Mutating a nanobody against a bacterial endonuclease/exonuclease/phosphatase domain-containing protein

Target sequence: MALHRKVEALLSQKPDIAVVSECARPDILAERGVTDLEACSVLWMGENPHKGLGIFAFNDFTVSRVEPFYPTLRFVLPARIEGPRTFNLLAVWAQNASAGITRKHQSGPLRRALTKYKTFIDSGPTVIGGDWNSNAIWDKPGWRINHMSKVNLLEGMGLYSAYHAFHEEEHGRETIPTHYWRDRRIDGPTYHIDYVFAPLPWLRNTREFEIGTFDDWIGNGLSDHVPLIIDF

Starting nanobody, numbered sequentially along the chain: QVQLQESGGGLVQAGGSLRLSCAASGSISSFLYAGWYRQAPGKQRELLASIDDDGGTEYADSVKDRFTISRDNAKNTVYLQINSLKPEDTAVYYCNSITYLSLGTIMDYWGQGTQVTVSS

Backbone model:
């Protein structure tokens, strides 16, 4: 299955922590030999057993559910990561993030989730990662709830985008895409809609940030998104 | 495995009331959340009311004075009392349950929906 090939390819990178969107339920992955649930800690959320949001922790790391948890904020999954380094993780797969239909008052699922989880984010070092399904190129004048309102909220809490810190690019002016629309050719429509936000001191100490290539991830049919890989 | 079945919909005059029921097969007592949603034609599905495993409730502002969520654990059933109905309340009403399973799994279950039609 193409989705199981994607998860297998991501895990072949030997991560300590993986956040995977469109991820089959952990028991299904284990039955297919994609992962050994005895060798990792996992938290997963979804309604379709073949397409959820998964967090996998390996080596000496564990992942656990946290309080408060707001399950109606779908596909935003807060977690505690414990091990050689302990921190908060907010996994994101924004299926319906939008600026809404009014110019002054729009509540997008991810923007609302960030507000609800502000105390969680403030409780310790936090990494926020996943598919935001948004970019500043779609921000409209006069709308309060847009891509930049989420970025500004997080920057006010000391969290910054790894891509933008490493490449020194502005939101909305990214030179490297994360998404290739409808598995099109390399010269088709592309977007930058996947992010990792982390504390500024962590980004300053980061030795490596990588973003996957078209040939490795898109052209071979694994996904319509490329991974973001960061070593803190 | 949880399966959800809604009932209690139908046609009602403006100002009337209905009581919607959501019967669960399986153990609903293991849920983190149960909720009622509605979706009118051409509209997004909206959350109306929710109840958690401790009995705490929340309501959308648009319905909080007219709708009441409750549950009966002996019957594995969640109810939505919907009063003072308006033509704008016409929609398909859905039951939802979010349940923690083994192996770190959180599953989101939905019913098939029940039609509520409010005539003016």
């Amino acid at each position: 299955m193409a989705l199981h090939r994607k998860v297998e390819a991501l895990l072949s990178q030997k991560p300590d922590i993986a956040v995977v969107s469109e991820c089959a339920r952990p028991d299904i992955l284990a039955e297919r030999g994609v992962t050994d649930l005895e060798a990792c800690s996992v938290l997963w959320m979804g309604e379709n057993p073949h397409k959820g949001l998964g967090i996998f922790a390996f080596n000496d790391f564990t992942v656990s559910r946290v309080e408060p948890f707001y399950p109606t904020l779908r596909f935003v999954l807060p977690a505690r990561i414990e091990g050689p380094r302990t921190f908060n993780l907010l996994a994101v797969w924004a299926q319906n993030a939008s600026a809404g239909i009014t110019r002054k008052h729009q509540s997008g699922p991810l923007r609302r989730a960030l507000t609800k989880y502000k105390t969680f984010i403030d409780s310790g070092p936090t990494v926020i990662g996943g598919d935001w399904n948004s970019n500043a190129i779609w921000d409209k004048p006069g709308w309060r709830i847009n891509h930049m309102s989420k970025v500004n909220l997080l920057e006010g809490m000391g969290l910054y985008s790894a891509y933008h810190a490493f490449h020194e690019e502005e939101h909305g002016r990214e030179t490297i895409p994360t998404h290739y629309w409808r598995d099109r050719r390399i010269d088709g429509p592309t977007y930058h809609i996947d992010y990792v936000f982390a504390p500024l001191p962590w980004l300053r100490n980061t030795r490596e940030f990588e973003i996957g290539t078209f040939d490795d991830w898109i052209g071979n049919g694994l996904s319509d998104h490329v991974p973001l890989i960061i070593d803190f | 495995q949880v399966q959800l079945q809604e009932s209690g919909g139908g046609l009602v005059q403006a100002g009337g009331s209905l009581r919607l029921s959501c019967a669960a097969s399986g153990s609903i007592s293991s849920f983190l959340y149960a909720g009622w949603y509605r979706q009118a034609p051409g509209k997004q599905r909206e959350l109306l009311a929710s109840i958690d495993d401790d009995g705490g409730t929340e309501y959308a502002d648009s319905v909080k004075d007219r709708f009441t969520i409750s549950r009966d654990n002996a019957k594995n059933t969640v109810y939505l009392q919907i009063n003072s109905l308006k033509p704008e309340d016409t929609a398909v009403y859905y039951c939802n349950s979010i349940t923690y399973l083994s192996l770190g799994t959180i599953m989101d279950y939905w019913g098939q929906g029940t039609q509520v039609t409010v005539s003016s």

All structures and effects on binding here are computer predictions, not measurements.

1. What do Ile98Trp, Ile106Leu and Met107Phe do to the nanobody's CDR3 loop? Ile98 touches target Pro71, Ile106 rests on target Met45 and Phe69 while its backbone hydrogen-bonds to Trp44 and Gly46, and Met107 meets target Trp44, Glu47 and Pro49. The predicted effect is strongly negative. No reliable complex emerges, perhaps because the reshaped side chains fit poorly.

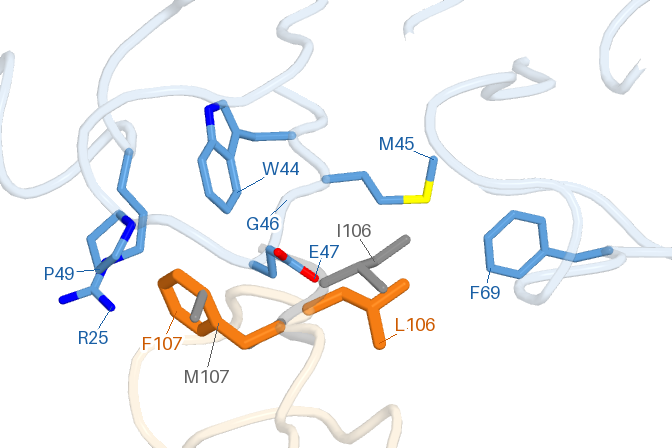
Ile106Leu and Met107Phe near target Trp44 and Met45, with old side chains gray, new ones orange and target residues blue. The close-ups each come from a single predicted structure, whose polar contacts are dashed; a bond that most other predictions lack is treated as absent in the text.

2. How about Asn96Tyr, Ile98Ala and Asp108Pro in CDR3? Asn96 hydrogen-bonds to target Arg74, Ile98 touches target Pro71, and Asp108 makes a salt bridge to target Arg74 and a backbone bond to Gly46. A large negative effect is predicted, with no dependable placement. Proline lacks both a charge and a backbone NH, which may contribute.

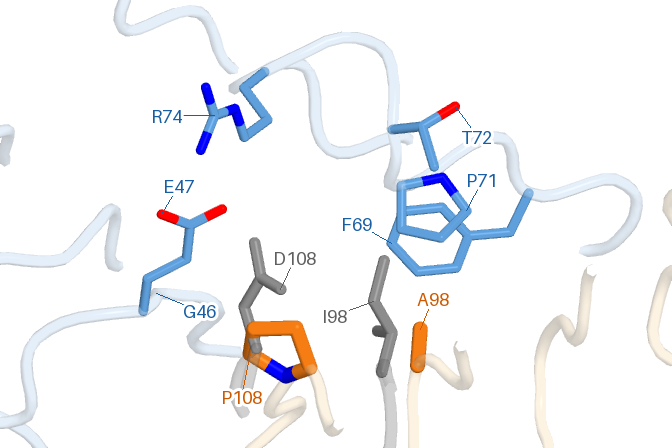
Asp108Pro and Ile98Ala beside target Gly46, Pro71 and Arg74.

3. What if Asn96Tyr comes with Leu32His and Tyr33Arg in CDR1? Leu32 lies against target Phe69, and Tyr33 against target Pro71 and Thr72. The predicted effect is negative. His32 and Arg33 engage target Glu67, and Arg33 bonds to Phe69's backbone, but binder positions 37 and 96 lose hydrogen bonds to target Arg74. The new polar contacts may not repay the lost packing.

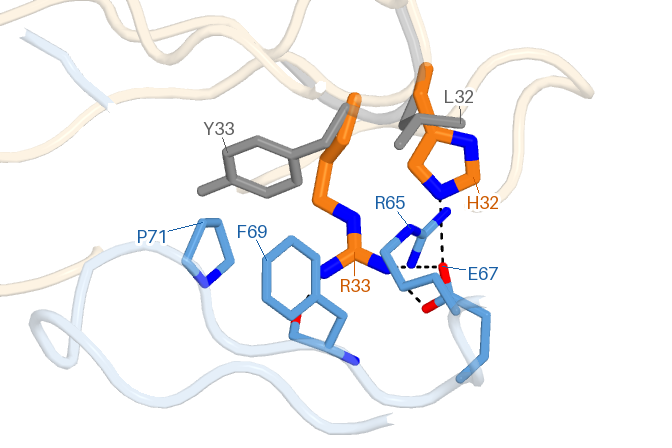
Tyr33Arg and Leu32His with target Glu67, Phe69 and Pro71.

4. How do Ile98Tyr, Gly104Thr and Asp108Glu fare in CDR3? The old residues touch target Pro71, pair with target Trp44's backbone and bridge to target Arg74, respectively. The prediction is negative. Tyr98 adds target Met45 and a hydrogen bond to Pro71's backbone, and Thr104 reaches target Val42, while binder Tyr37 and Asn96 release Arg74. These mixed changes single out no cause.

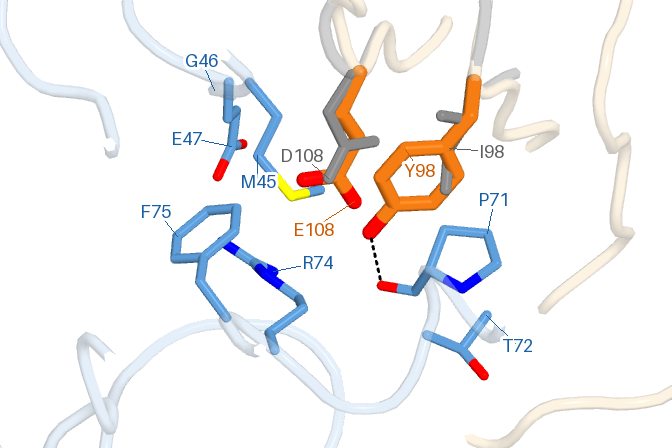
Asp108Glu and Ile98Tyr among target Met45, Pro71 and Arg74.

5. What follows from Tyr100Leu, Thr105Val and Asp108Glu? In CDR3, Tyr100 leans on target Arg65, Thr105 on target Arg25 and Trp44, and Asp108 pairs with target Arg74. The predicted effect is positive, and this candidate replaces the start as the running best. Leu100 only grazes Arg65, Glu108 keeps the salt bridge, and Val105 adds target Pro26. Binder Ile106 and Met107 also reach Arg65 and Arg25, respectively, so broader packing may explain the gain.

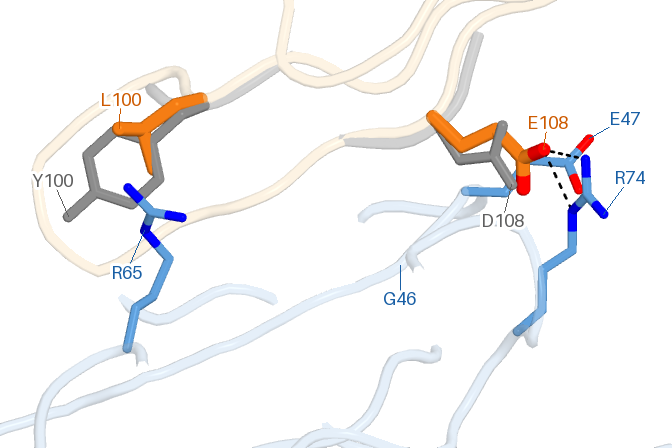
Asp108Glu and Tyr100Leu near target Glu47, Arg65 and Arg74.

6. Where do Ile98Val, Gly104Val and Ile106His lead? Ile98 touches target Pro71, while Gly104 and Ile106 bond along the target strand carrying Trp44. The effect is predicted to be strongly negative, and no convincing arrangement forms. Polar histidine may suit target Met45 and Phe69 poorly.

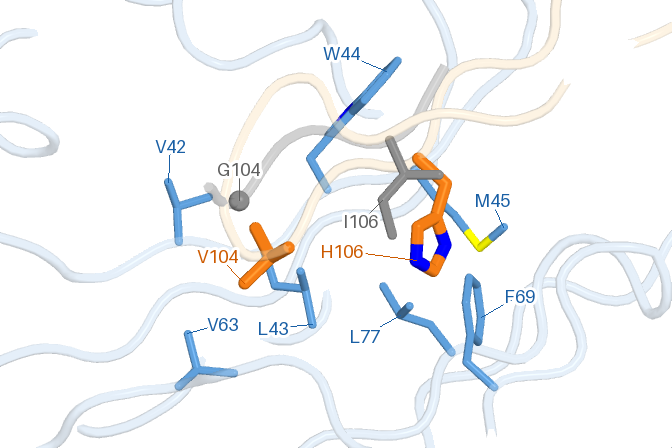
Ile106His and Gly104Val beside target Val42, Met45 and Phe69.

7. What about Leu32Tyr, Gly104Val and Met107Lys? Leu32 contacts target Phe69, Gly104 bonds to target Trp44, and Met107 lies across target Arg25, Trp44 and Glu47. The prediction is sharply negative, with no trustworthy complex. One possible cause is lysine's positive charge near Arg25.

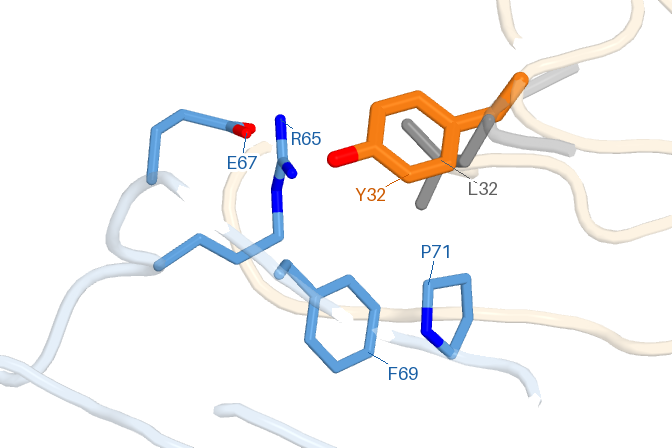
Leu32Tyr with target Arg65, Glu67 and Phe69.

8. How does CDR3 take Ile98Leu, Leu100Gln and Met107Asp? Ile98 meets target Pro71, Leu100 brushes target Arg65, and Met107 covers target Arg25, Trp44 and Glu47. A strongly negative effect is predicted, and the nanobody's placement becomes uncertain. Aspartate could give up packing on Trp44 and repel Glu47.

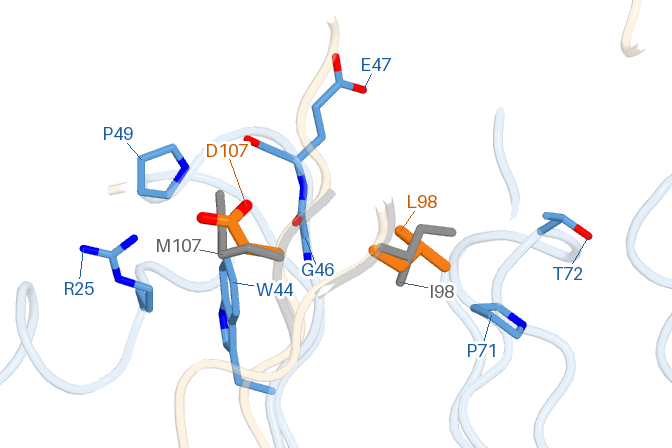
Met107Asp and Ile98Leu near target Trp44, Glu47 and Pro71.

9. What comes of Phe31Ile, Tyr33Trp and Ile98Tyr? Phe31 in CDR1 has no lasting target contact, Tyr33 bonds to target Phe69's backbone, and both Tyr33 and Ile98 touch target Pro71. The predicted effect is positive, making this the running best. Ile31 stays free, Trp33 covers target Pro71 and Thr72, and Tyr98 touches target Met45 and Pro71, hydrogen-bonding to the latter's backbone. Binder Asp53 gains a salt bridge to target Arg65. Two aromatic side chains against a proline ring plausibly help, though neither is tested alone.

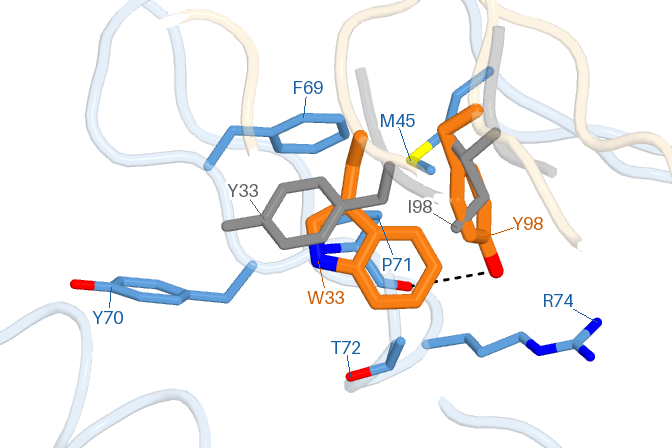
Ile98Tyr and Tyr33Trp beside target Met45, Pro71 and Thr72.

10. Do Ser29Tyr in CDR1 and Thr99Ile and Gly104Val in CDR3 change anything? Of the old residues, only Gly104 holds a steady contact, its backbone bond to target Trp44. The prediction is negative. Val104 keeps that bond and adds target Val42, while binder Val105 gains Trp44 and binder Met107 loses target Arg25. The contacts do not clearly explain the decline.

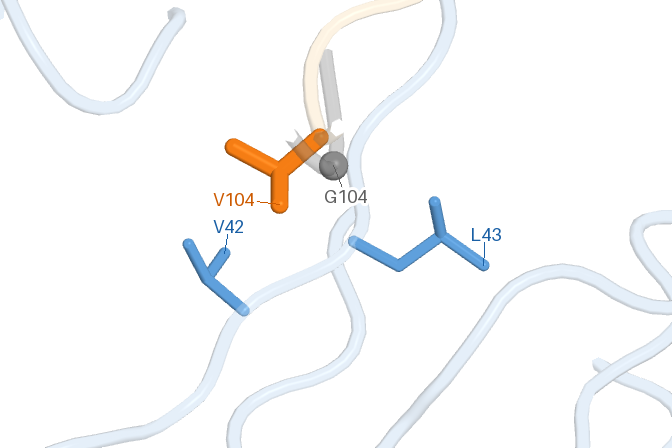
Gly104Val next to target Val42 and Leu43.

11. What happens with Trp33Val, Tyr98Leu and Ile106Val? The two aromatic residues share target Pro71, and Ile106 sits on target Met45 and Phe69. The predicted effect is heavily negative, with no credible binding arrangement. All three side chains shrink, probably leaving too little to cover this nonpolar patch.

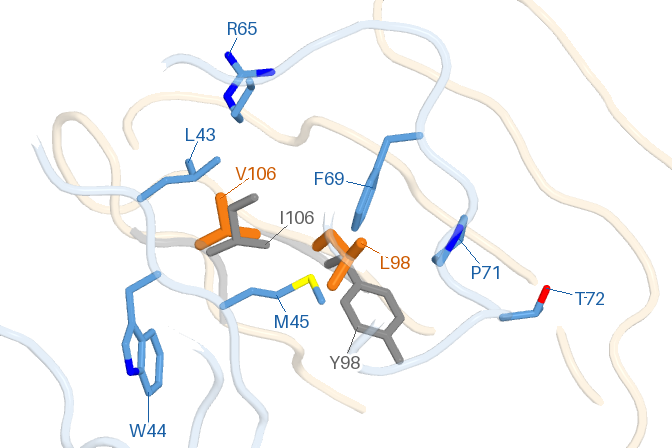
Ile106Val and Tyr98Leu among target Met45, Phe69 and Pro71.

12. And Asp54Asn, Leu103Gln and Gly104Val? Asp54 in CDR2 sits near the similarly charged target Glu67, Leu103 in CDR3 skims target Val42, and Gly104 bonds to target Trp44. The predicted effect is roughly neutral, so the running best stands. Asn54 has no steady contact, Gln103 brushes target Leu43, and Val104 meets Val42. Relief of the repulsion may be offset by binder Asp53 losing its bridge to target Arg65.

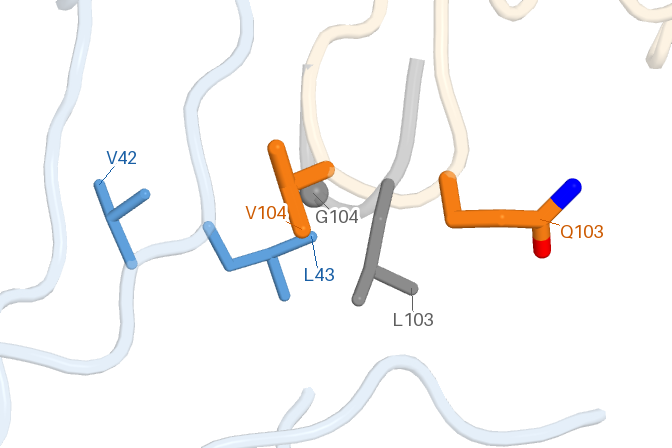
Gly104Val and Leu103Gln beside target Val42 and Leu43.

13. How do Leu32Lys, Glu58Leu and Leu101Asn play out? Leu32 rests on target Arg65 and Phe69, while Glu58 in CDR2 and Leu101 in CDR3 graze target Lys116 and Arg25, respectively. The prediction is strongly negative and leaves the complex unresolved. Lysine may be repelled by Arg65.

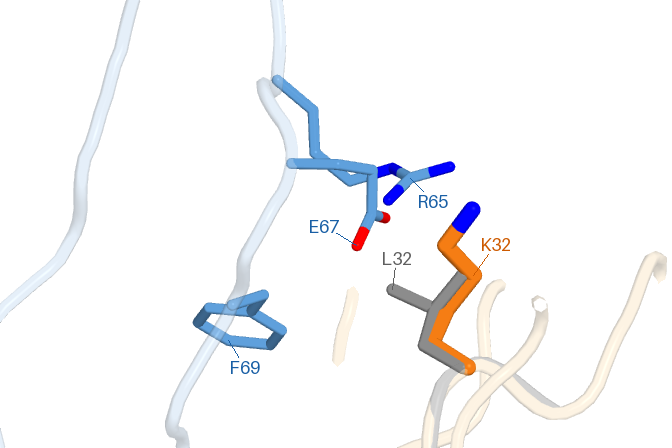
Leu32Lys near target Arg65, Glu67 and Phe69.

14. What is the effect of Trp33Tyr, Ile106Phe and Glu108Trp? Trp33 covers target Pro71 and Thr72, Ile106 touches target Met45 and Phe69, and Glu108 bridges to target Arg74. It is predicted to be strongly negative. Tyr33 keeps the same partners, but Phe106 shifts to target Leu43 and Arg65, Trp108 cannot form the salt bridge, and binder Tyr98 loses its hydrogen bond. Backbone pairing with the target strand survives, suggesting that it is not enough alone.

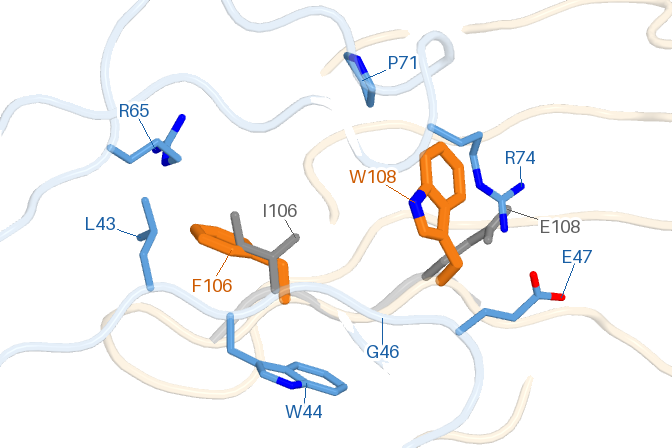
Glu108Trp and Ile106Phe with target Leu43, Arg65 and Arg74.

15. What do Tyr98Ile, Val105Phe and Ile106Trp bring? Tyr98 holds target Met45 and Pro71, Val105 meets target Arg25 and Pro26, and Ile106 contacts target Met45 and Phe69. A large negative effect is predicted, without a reliable structure. Two bulky neighbors might crowd CDR3 away from the target strand.

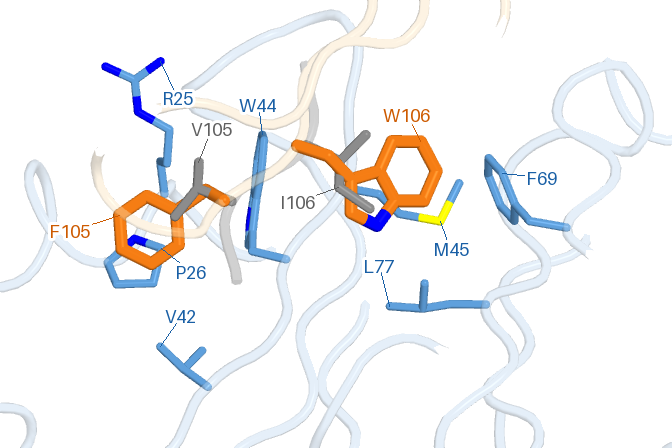
Ile106Trp and Val105Phe near target Arg25, Trp44 and Met45.

16. How does a candidate with Tyr98Val, Ile106His and Met107Tyr compare? Tyr98 and Ile106 share target Met45, while Met107 spans target Arg25, Trp44, Glu47 and Pro49. Its predicted effect is sharply negative. No clear placement emerges, possibly because so much nonpolar packing is disturbed at once.

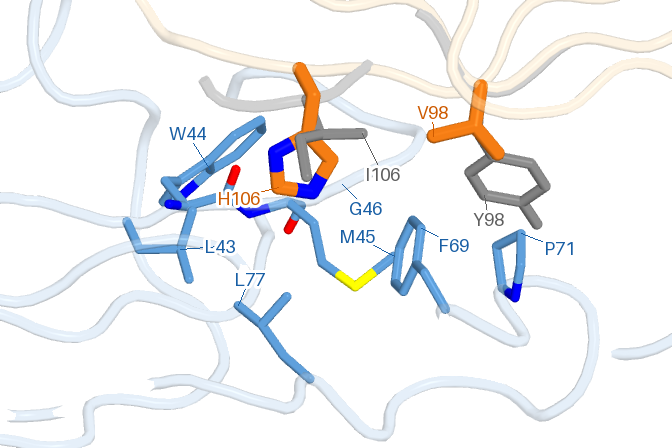
Ile106His and Tyr98Val beside target Met45, Phe69 and Pro71.

17. What of Asp53Asn, Tyr98Arg and Leu103Pro? Asp53 in CDR2 pairs with target Arg65, Tyr98 lies on target Met45 and Pro71, and Leu103 skims target Val42. The prediction is strongly negative, with no dependable complex. A lost salt bridge, a charge on a nonpolar patch or a constrained backbone could each contribute.

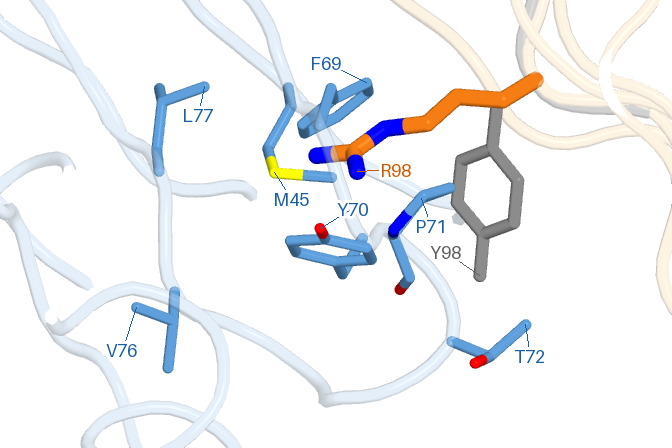
Tyr98Arg among target Met45, Phe69 and Pro71.

The best design overall is candidate 9, carrying Phe31Ile, Tyr33Trp, Ile98Tyr, Tyr100Leu, Thr105Val and Asp108Glu. Relative to the start, their combined predicted effect is strongly positive, and the interface is modelled with moderate confidence.

Final nanobody: QVQLQESGGGLVQAGGSLRLSCAASGSISSILWAGWYRQAPGKQRELLASIDDDGGTEYADSVKDRFTISRDNAKNTVYLQINSLKPEDTAVYYCNSYTLLSLGVIMEYWGQGTQVTVSS

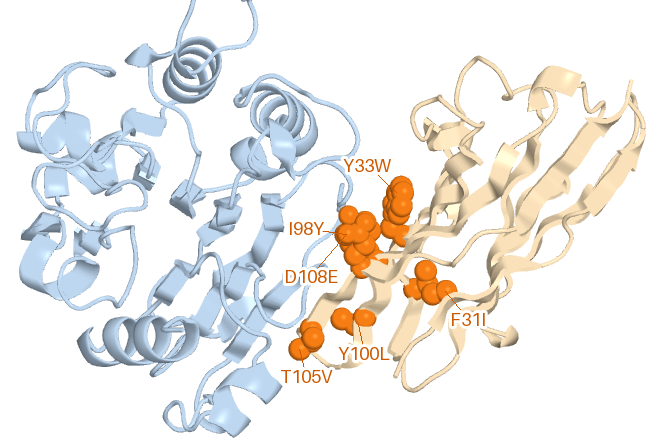
The final complex, with the target pale blue, the nanobody pale orange and side chains that differ from the start as orange spheres.

The predictions favor a binder whose CDR3 backbone, at positions 104, 106 and 108, pairs with target Trp44 and Gly46. Along that stretch they favor valine at 105 against target Arg25 and Pro26, isoleucine at 106 on target Met45 and Phe69, flexible methionine at 107 across target Trp44, and an acid at 108 for target Arg74. Nearby, they favor aromatic residues at 33 and 98 around target Pro71, leucine at 32 on Phe69, and perhaps aspartate at 53 for target Arg65.

The predictions argue most against replacing binder Ile106 or Met107, since every such candidate is strongly negative, even with similar side chains. They also disfavor candidates that remove the acid at 108, shrink or charge position 98, or replace Leu32, and a side chain at 104 brings no evident gain. Because the mutations always come in groups, each of these preferences remains an inference.